The binder covered a largely helical surface of a quorum-quenching N-acyl-homoserine lactonase from Hyphomicrobiales, where exposed hydrophobic side chains lay among polar and charged ones. The starting design was a helical minibinder of 64 residues. Nothing here was measured in an experiment: structures and binding effects alike were computed.

Target sequence: MGAHSIWVLEYSRSPVHPVSGVFYGAHNQGTMNLPFAYILIKTGDAVVLVDVGHDAADFGGQIAHSIGVTGWTPPDIVLGECGIRPADVTHVILTHAHFDHIGGLKFFPNAKIFIQKKELESWMWILANGRRFRSLQAGLNPADILYLTKANIEGRLELVEGERENLVPGIHVYPAFDTHTAGSQYVVVETGDGADKYVLSGDVVYTYSNLTGGDANDPCFVPPGLANGSQTRLIESADEMLKIVGMDERRIVPMHEEKLSEIYPSRVTDRELTLVEICLADGERSRV

Starting binder sequence: MPKSFRDYLASGEDDEDNILGRFFKSGLDDFREEGEAEIKSAGFSDEEDFLDFADKVFDRHYND

A model of the two together, with the target as the first chain:
């Protein structure tokens, strides 16, 4: 079967997230339930997180509160549902640096961290601009960028430049520049001797409705509403992801899609958070 | 051109082309506004630790 196990782990949620942030052009359409998740991959001796959530105790927690986030659960409890401690995580791959993807880095002391060089550089530039530019900081905790610069100098961070195949065996990163953020990247997991591919989209694709427009029988791309880059580039990147997975949308794994549990085996934890099991390596025990 | 971040701060100069200085100044202003929890969440023990780090980055930048 394969050498990789993949789980999507909800760690918080907002029952009142603005629809306009998720779907371009969805003005005055109220709010929606939006899960916040990170993705655990196990393969061989590697324990990989794709994104790391936000913290509750810093400015990122204040951003979370401002958009109605509830149920924040620390990583030791969330990963504990899969028998993993934060100290066991060997690699962190960051799709981008918004607060809900990078804010938990401090919880993973033993992980090598991977992010696009362009992502770090663009946020430093944004933060260096005057107050007139502040709308570009939506969803950002500036302290997370400072943390990242410190991690880089201390040798805990590897800056990726474009594509990086086999960052861990069967785990690849590809750029999605000028989309959701300037230096966004997505992750491809290749398992089953190349027979099975999954794309972990980051926020290039929030939900399956970004790929279909809500009608899978007559699909239309509707890109995310929140972006510092180009809506055209968002759509082009989503199309690239679809081509990688042979046009099978189910093989694209968004981090904000509550309907993953309708496609993949799942359970709801004691903290009322969804755990979704995308695939299992040979011999791996199911956690759902 | 300031040789350290502390020199940058002392000069009072707001050089629009000094991206690194402006970035660290923005961070320092945030720490002074938000307090100790924000300094620690960024990975620094206190403001002096941050200033020492910013000076180190300035030194590396100009000693290529």
């Amino acid at each position: 079967m394969g050498a990789h196990s993949i789980w999507v782990l909800e760690y918080s949620r907002s029952p009142v997230h603005p629809v306009s942030g998720v779907f371009y052009g969805a003005h005055n359409q109220g709010t929606m339930n939006l899960p916040f998740a990170y993705i655990l991959i196990k393969t061989g001796d590697a324990v990989v997180l794709v994104d790391v959530g936000h913290d509750a105790a810093d400015f990122g927690g204040q951003i979370a509160h401002s958009i109605g986030v509830t149920g924040w659960t620390p990583p030791d409890i969330v990963l504990g549902e899969c028998g993993i401690r934060p100290a066991d995580v060997t690699h962190v791959i960051l799709t981008h640096a918004h607060f809900d993807h990078i804010g938990g880095l401090k919880f993973f002391p033993n992980a090598k961290i991977f992010i696009q060089k362009k992502e770090l550089e663009s946020w430093m530039w944004i933060l260096a601009n005057g107050r007139r530019f502040r709308s570009l900081q939506a969803g950002l905790n500036p302290a997370d960028i400072l943390y990242l610069t410190k991690a880089n100098i201390e040798g805990r961070l590897e800056l990726v430049e474009g594509e990086r195949e086999n960052l861990v065996p069967g785990i690849h990163v590809y750029p999605a520049f000028d989309t959701h953020t300037a230096g966004s990247q997505y992750v491809v997991v290749e398992t089953g001797d190349g027979a099975d591919k999954y794309v972990l989209s980051g926020d290039v694709v929030y939900t399956y409705s970004n790929l279909t427009g809500g009608d899978a029988n007559d699909p239309c791309f509707v890109p995310p509403g929140l972006a510092n880059g180009s809506q055209t580039r968002l759509i082009e990147s989503a199309d690239e992801m679809l081509k990688i997975v042979g046009m099978d949308e189910r093989r694209i794994v968004p981090m904000h899609e509550e309907k993953l549990s309708e496609i993949y085996p799942s359970r709801v934890t004691d903290r009322e958070l969804t755990l979704v099991e995308i695939c299992l390596a040979d011999g791996e025990r199911s956690r759902v | 051109m300031p040789k350290s971040f502390r020199d940058y701060l002392a000069s009072g100069e707001d050089d629009e082309d000094n991206i690194l200085g402006r970035f660290f100044k923005s961070g320092l202003d945030d720490f002074r506004e938000e307090g100790e929890a924000e300094i620690k969440s960024a990975g620094f023990s206190d403001e002096e630790d941050f200033l020492d780090f910013a000076d180190k980055v300035f030194d590396r930048h100009y000693n290529d």

At the start, binder helix 2 set F23 among target M124, L127, I145, L146 and T149. Binder helix 3 reached target D58, F59 and A143, while helix 4 lay along target L146, T149, K150 and I153. All mutations were made in the binder.

Looking at R22->A, F23->W and R60->D, the predicted binding verdict was strongly unfavorable against the starting design. This candidate could not be placed reliably on the target. R22 had hydrogen-bonded to the backbone of target A128, and R60 had rested on target I153. Shortening both may have cost those contacts, and tryptophan may have crowded the F23 site.

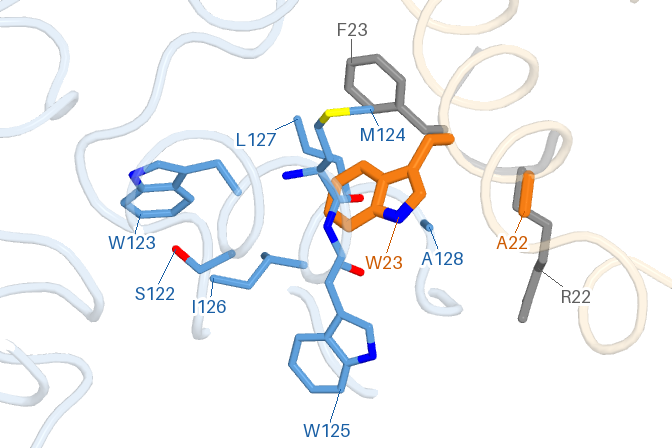
F23->W and R22->A are overlaid on the earlier pose, with old side chains gray, new ones orange, and target residues including M124, L127 and A128 blue. The close-ups each come from a single predicted structure, whose polar contacts are dashed; the discussion ignores those that don't recur across predictions.

When it came to F23->S and E38->R, modelled binding got much worse, and no dependable binding mode emerged. Serine was probably too small and polar to cover the hydrophobic patch under F23. The arginine also replaced a helix 3 glutamate that had hydrogen-bonded to the backbone of target F59, so either mutation could have been responsible.

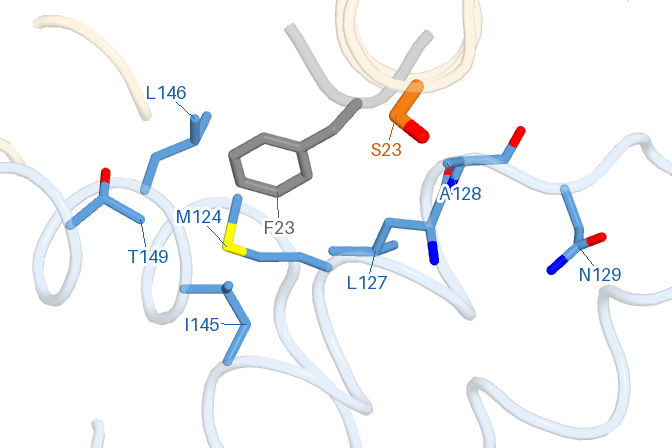
F23->S is superimposed on the earlier pose among target M124, L127, I145, L146 and T149.

What happened to predicted binding with R22->Q, S41->M and F53->A was that it fell sharply. The binder's position became uncertain. F53 in helix 4 had spanned target T149, K150 and I153, a reach that alanine could hardly match. Added bulk at position 41, beside target D58, and the loss of the arginine at target A128 may also have contributed.

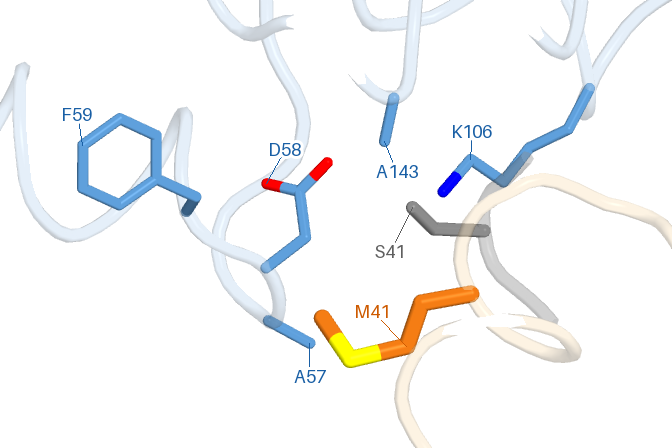
S41->M is shown near target D58, F59 and K106.

A note on R22->E and D30->F: together they greatly improved predicted affinity, and this candidate became the running best. D30 in helix 2 had only grazed target P142, whereas F30 packed against target F59, P142 and A143. E22 still touched target A128 but lost the backbone hydrogen bond. Binder E34 gained contact with target F59, and binder E38 came up against the similarly charged target D58. Covering a nonpolar patch with a ring seemed the likelier source of the gain, though neither mutation was tried alone.

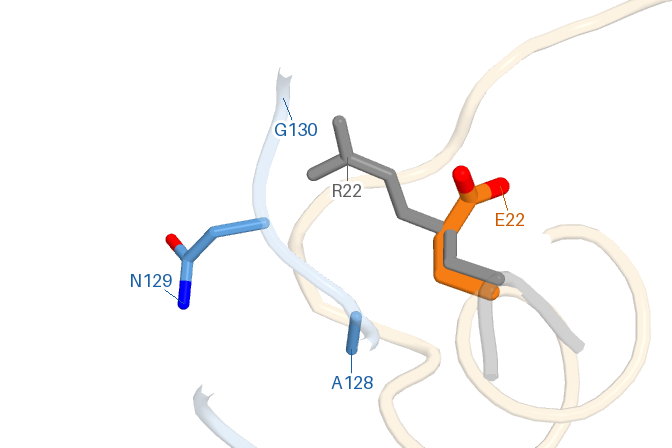
R22->E is shown beside target A128, N129 and G130.

For F23->I, F44->W and F53->W, the computed verdict was heavily unfavorable against the new running best. No trustworthy complex was obtained. Binder F44, in a loop, and F53 had both leaned on target K150, where two tryptophans may have been too bulky. Branched isoleucine may also have fitted the F23 site less well than a flat ring.

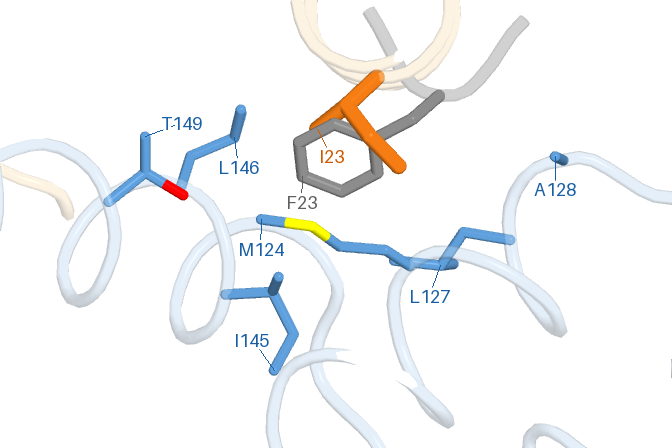
F23->I is shown among target M124, L127, I145 and L146.

As for F31->G and E38->S, predicted binding got far worse. G31 gave up the packing on target L146, and glycine may have loosened helix 2. S38 lost target D58 and F59 and merely brushed target A143. Although binder A42 picked up target L146, hydrogen bonds vanished from binder S41 to target D58 and K106, and from the binder's G43 backbone to target K150.

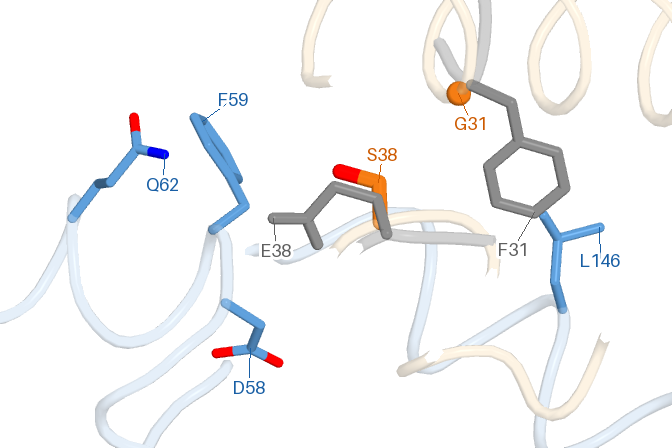
E38->S and F31->G appear with target D58, F59, Q62 and L146.

With E38->Q and S45->E, modelled binding stayed about where it was, and the running best was kept. Q38 preserved the packing on target D58 and F59 and the hydrogen bond to the F59 backbone, while removing a negative charge next to D58. Binder loop position 45 had no lasting contact before or after. The like-charge pairing therefore appeared to cost little.

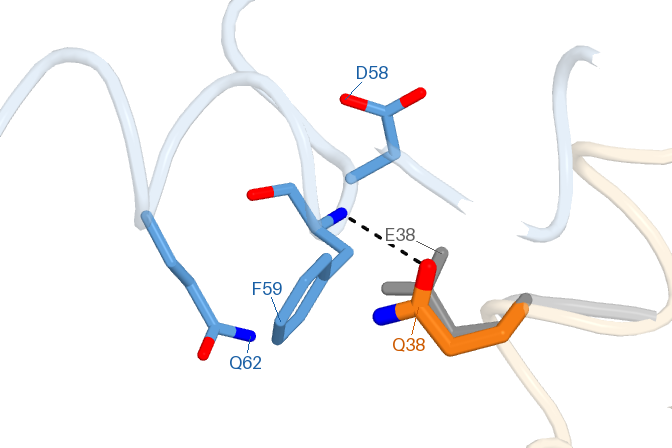
E38->Q is shown beside target D58, F59 and Q62.

Regarding L20->V, F23->Y and S26->T: these left predicted affinity essentially as it was and were not carried forward. Y23 kept most of the ring's packing and added hydrogen bonds to target T149 and the backbones of target I145 and L146. T26 retained the bond to the backbone of target L127 and also packed against that residue, while V20 lost a faint touch on target M124. The new bonds may only have repaid the cost of burying a hydroxyl.

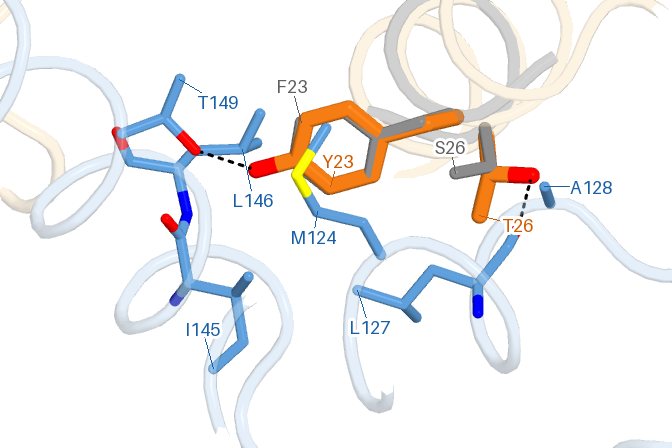
F23->Y and S26->T appear among target L127, I145, L146 and T149.

Looking at E22->R, E38->Q and H61->F, the predicted verdict was neutral, so the running best stood. R22 regained its hydrogen bond to the backbone of target A128, Q38 again held target D58 and F59, and position 61 in helix 4 stayed off the interface. Since restoring the arginine made little difference here, the earlier gain probably came from F30.

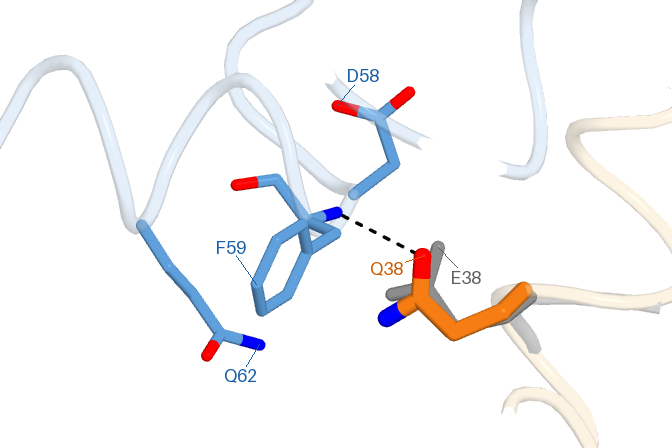
E38->Q is drawn with target D58, F59 and Q62.

When it came to F30->K and A42->V, computed binding got much worse, with no convincing placement of the binder. Lysine put a charge where the ring had covered target F59, P142 and A143, probably a poor match for that nonpolar surface. Binder A42 in helix 3 had also sat against target A143, possibly leaving little room for valine.

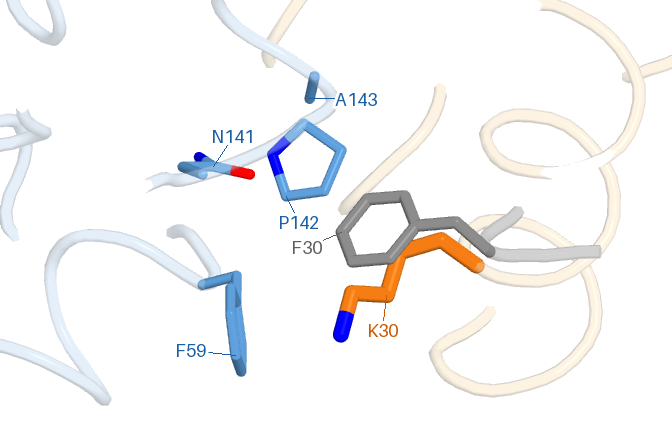
F30->K is shown near target F59, N141, P142 and A143.

What happened with I19->E, F23->M and E34->A was that predicted binding went down steeply. All three helix 2 positions lost contacts. E19 kept target W125 but not A128, M23 no longer reached target I145 or T149, and A34 left target F59. The bond from the binder's G43 backbone to target K150 also disappeared. Thinner packing along the helix was a plausible cause.

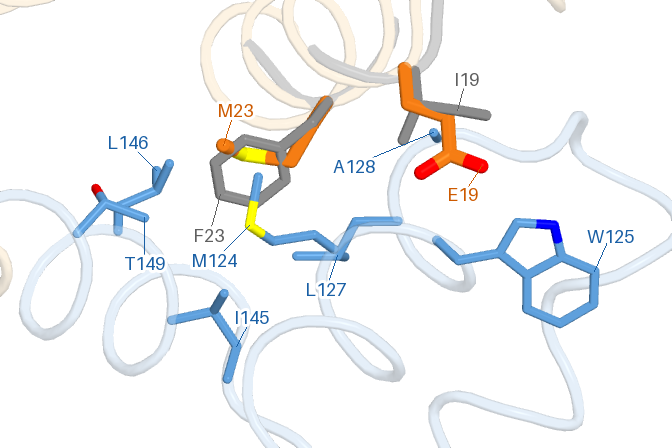
F23->M and I19->E appear with target M124, W125, A128, I145 and T149.

A note on E34->L and F50->W: the pair greatly weakened predicted affinity. L34 still touched target F59, and W50 in helix 4 still touched target L146, but binder F24 lost its own contact with L146. The larger ring may have disturbed the phenylalanines gathered there, although the contacts did not explain so large a drop.

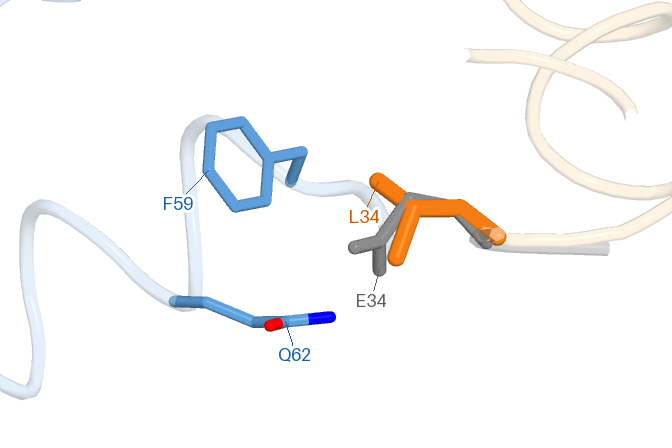
E34->L is shown beside target F59 and Q62.

For F24->M, F31->Y and F53->Q, the modelled verdict was strongly unfavorable, and the arrangement of the complex was left in doubt. F24 and F31 had both pressed on target L146, and F53 on target T149, K150 and I153. More flexible or polar replacements may have weakened this hydrophobic face, or the binder's own core.

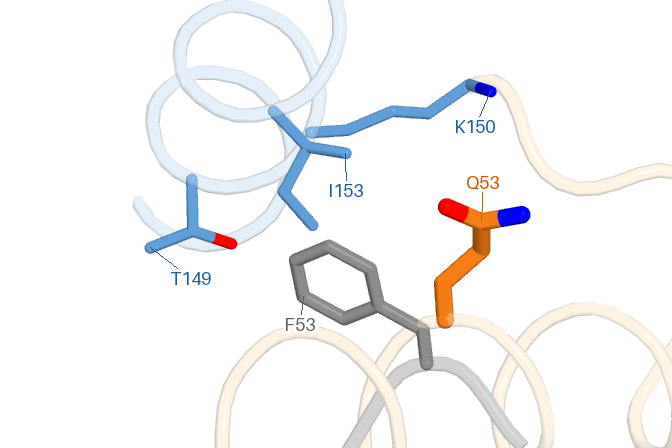
F53->Q is shown against target T149, K150 and I153.

As for F30->W, S41->N and F44->Y, predicted binding got far worse. W30 touched the same target residues as F30, and Y44 kept target K150 while adding a hydrogen bond to the backbone of target L146. However, N41 only rested on target D58, without the serine's hydrogen bonds to D58 and target K106, and binder F24 lost target L146. These losses may have outweighed the new bond.

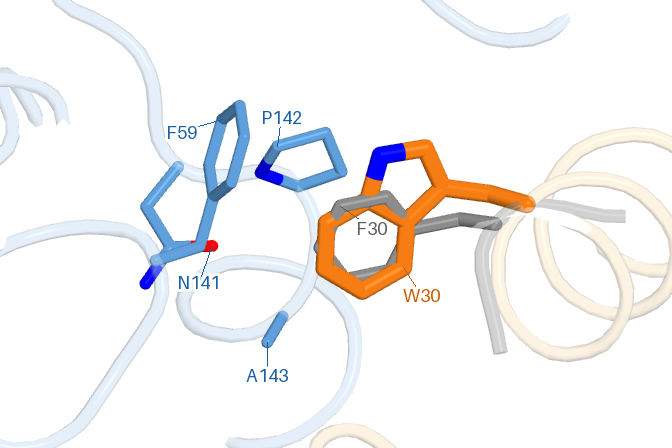
F30->W is shown among target F59, N141, P142 and A143.

With E22->R, E34->K and E38->D, predicted binding went up, and this candidate became the running best. R22 restored the hydrogen bond to the backbone of target A128, and K34 kept contact with target F59. The shorter D38 stopped packing on F59 but still bonded to its backbone and remained close to target D58. Exchanging two glutamates for basic residues may have suited a target with acidic D55 and D58 at the site, though no new salt bridge appeared.

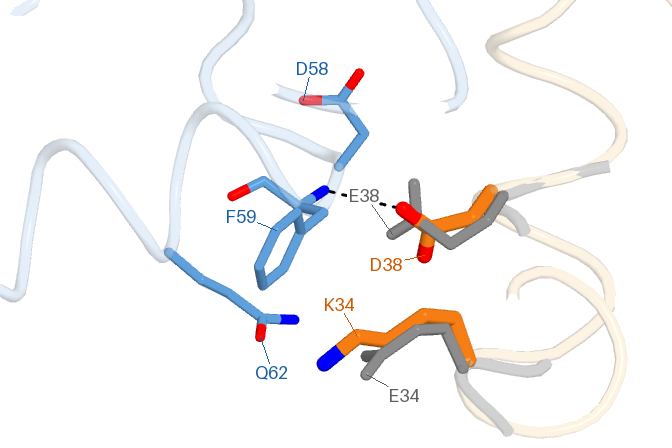
E38->D and E34->K appear beside target D58, F59 and Q62.

Regarding F30->L, K34->R and D38->G: these weakened predicted affinity by a wide margin. L30 held target P142 and A143 but fell short of target F59, and G38 lost its hydrogen bond to the F59 backbone. Binder S41 lost its bonds to target D58 and K106, and binder F24 came away from target L146. A new hydrogen bond from R34 to target N141 apparently could not compensate.

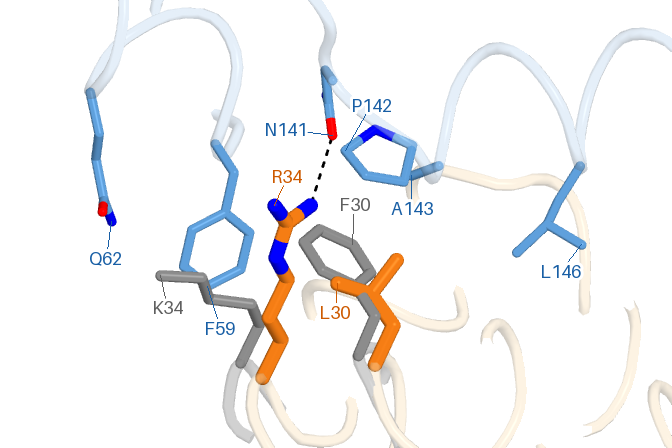
F30->L and K34->R appear with target F59, N141, P142 and A143.

The best design overall carried D30->F, E34->K and E38->D, with position 22 back at its original arginine. It was predicted to bind far better than the starting design, and its interface was modelled with confidence.

Final binder sequence: MPKSFRDYLASGEDDEDNILGRFFKSGLDFFREKGEADIKSAGFSDEEDFLDFADKVFDRHYND

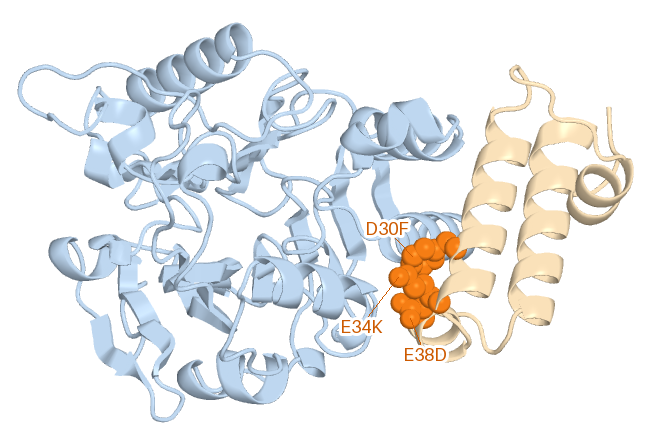
The whole final complex is shown with the target pale blue, the binder pale orange, and side chains that differ from the start as orange spheres.

Taken together, the predictions favored two aromatic anchors on binder helix 2: phenylalanine at 23, in the patch around target M124, L127 and L146, and phenylalanine at 30, across target F59, P142 and A143. Tyrosine appeared tolerable at 23. They also favored keeping binder F24, F31 and F50 around target L146, binder F44 and F53 along target K150, and binder I19 on target W125 and A128.

At the polar edge, the predictions favored serine at binder position 41, bonded to target D58 and K106, and a side chain at 38 able to bond to the backbone of target F59, as aspartate, glutamate and glutamine all did. The best combination paired binder D38 with R22 and K34. Candidates that replaced interface phenylalanines with tryptophan or nonaromatic residues, or cut position 38 down to serine or glycine, were all predicted to bind far worse. Those were the changes to avoid, with the caution that each had been tried only alongside other mutations.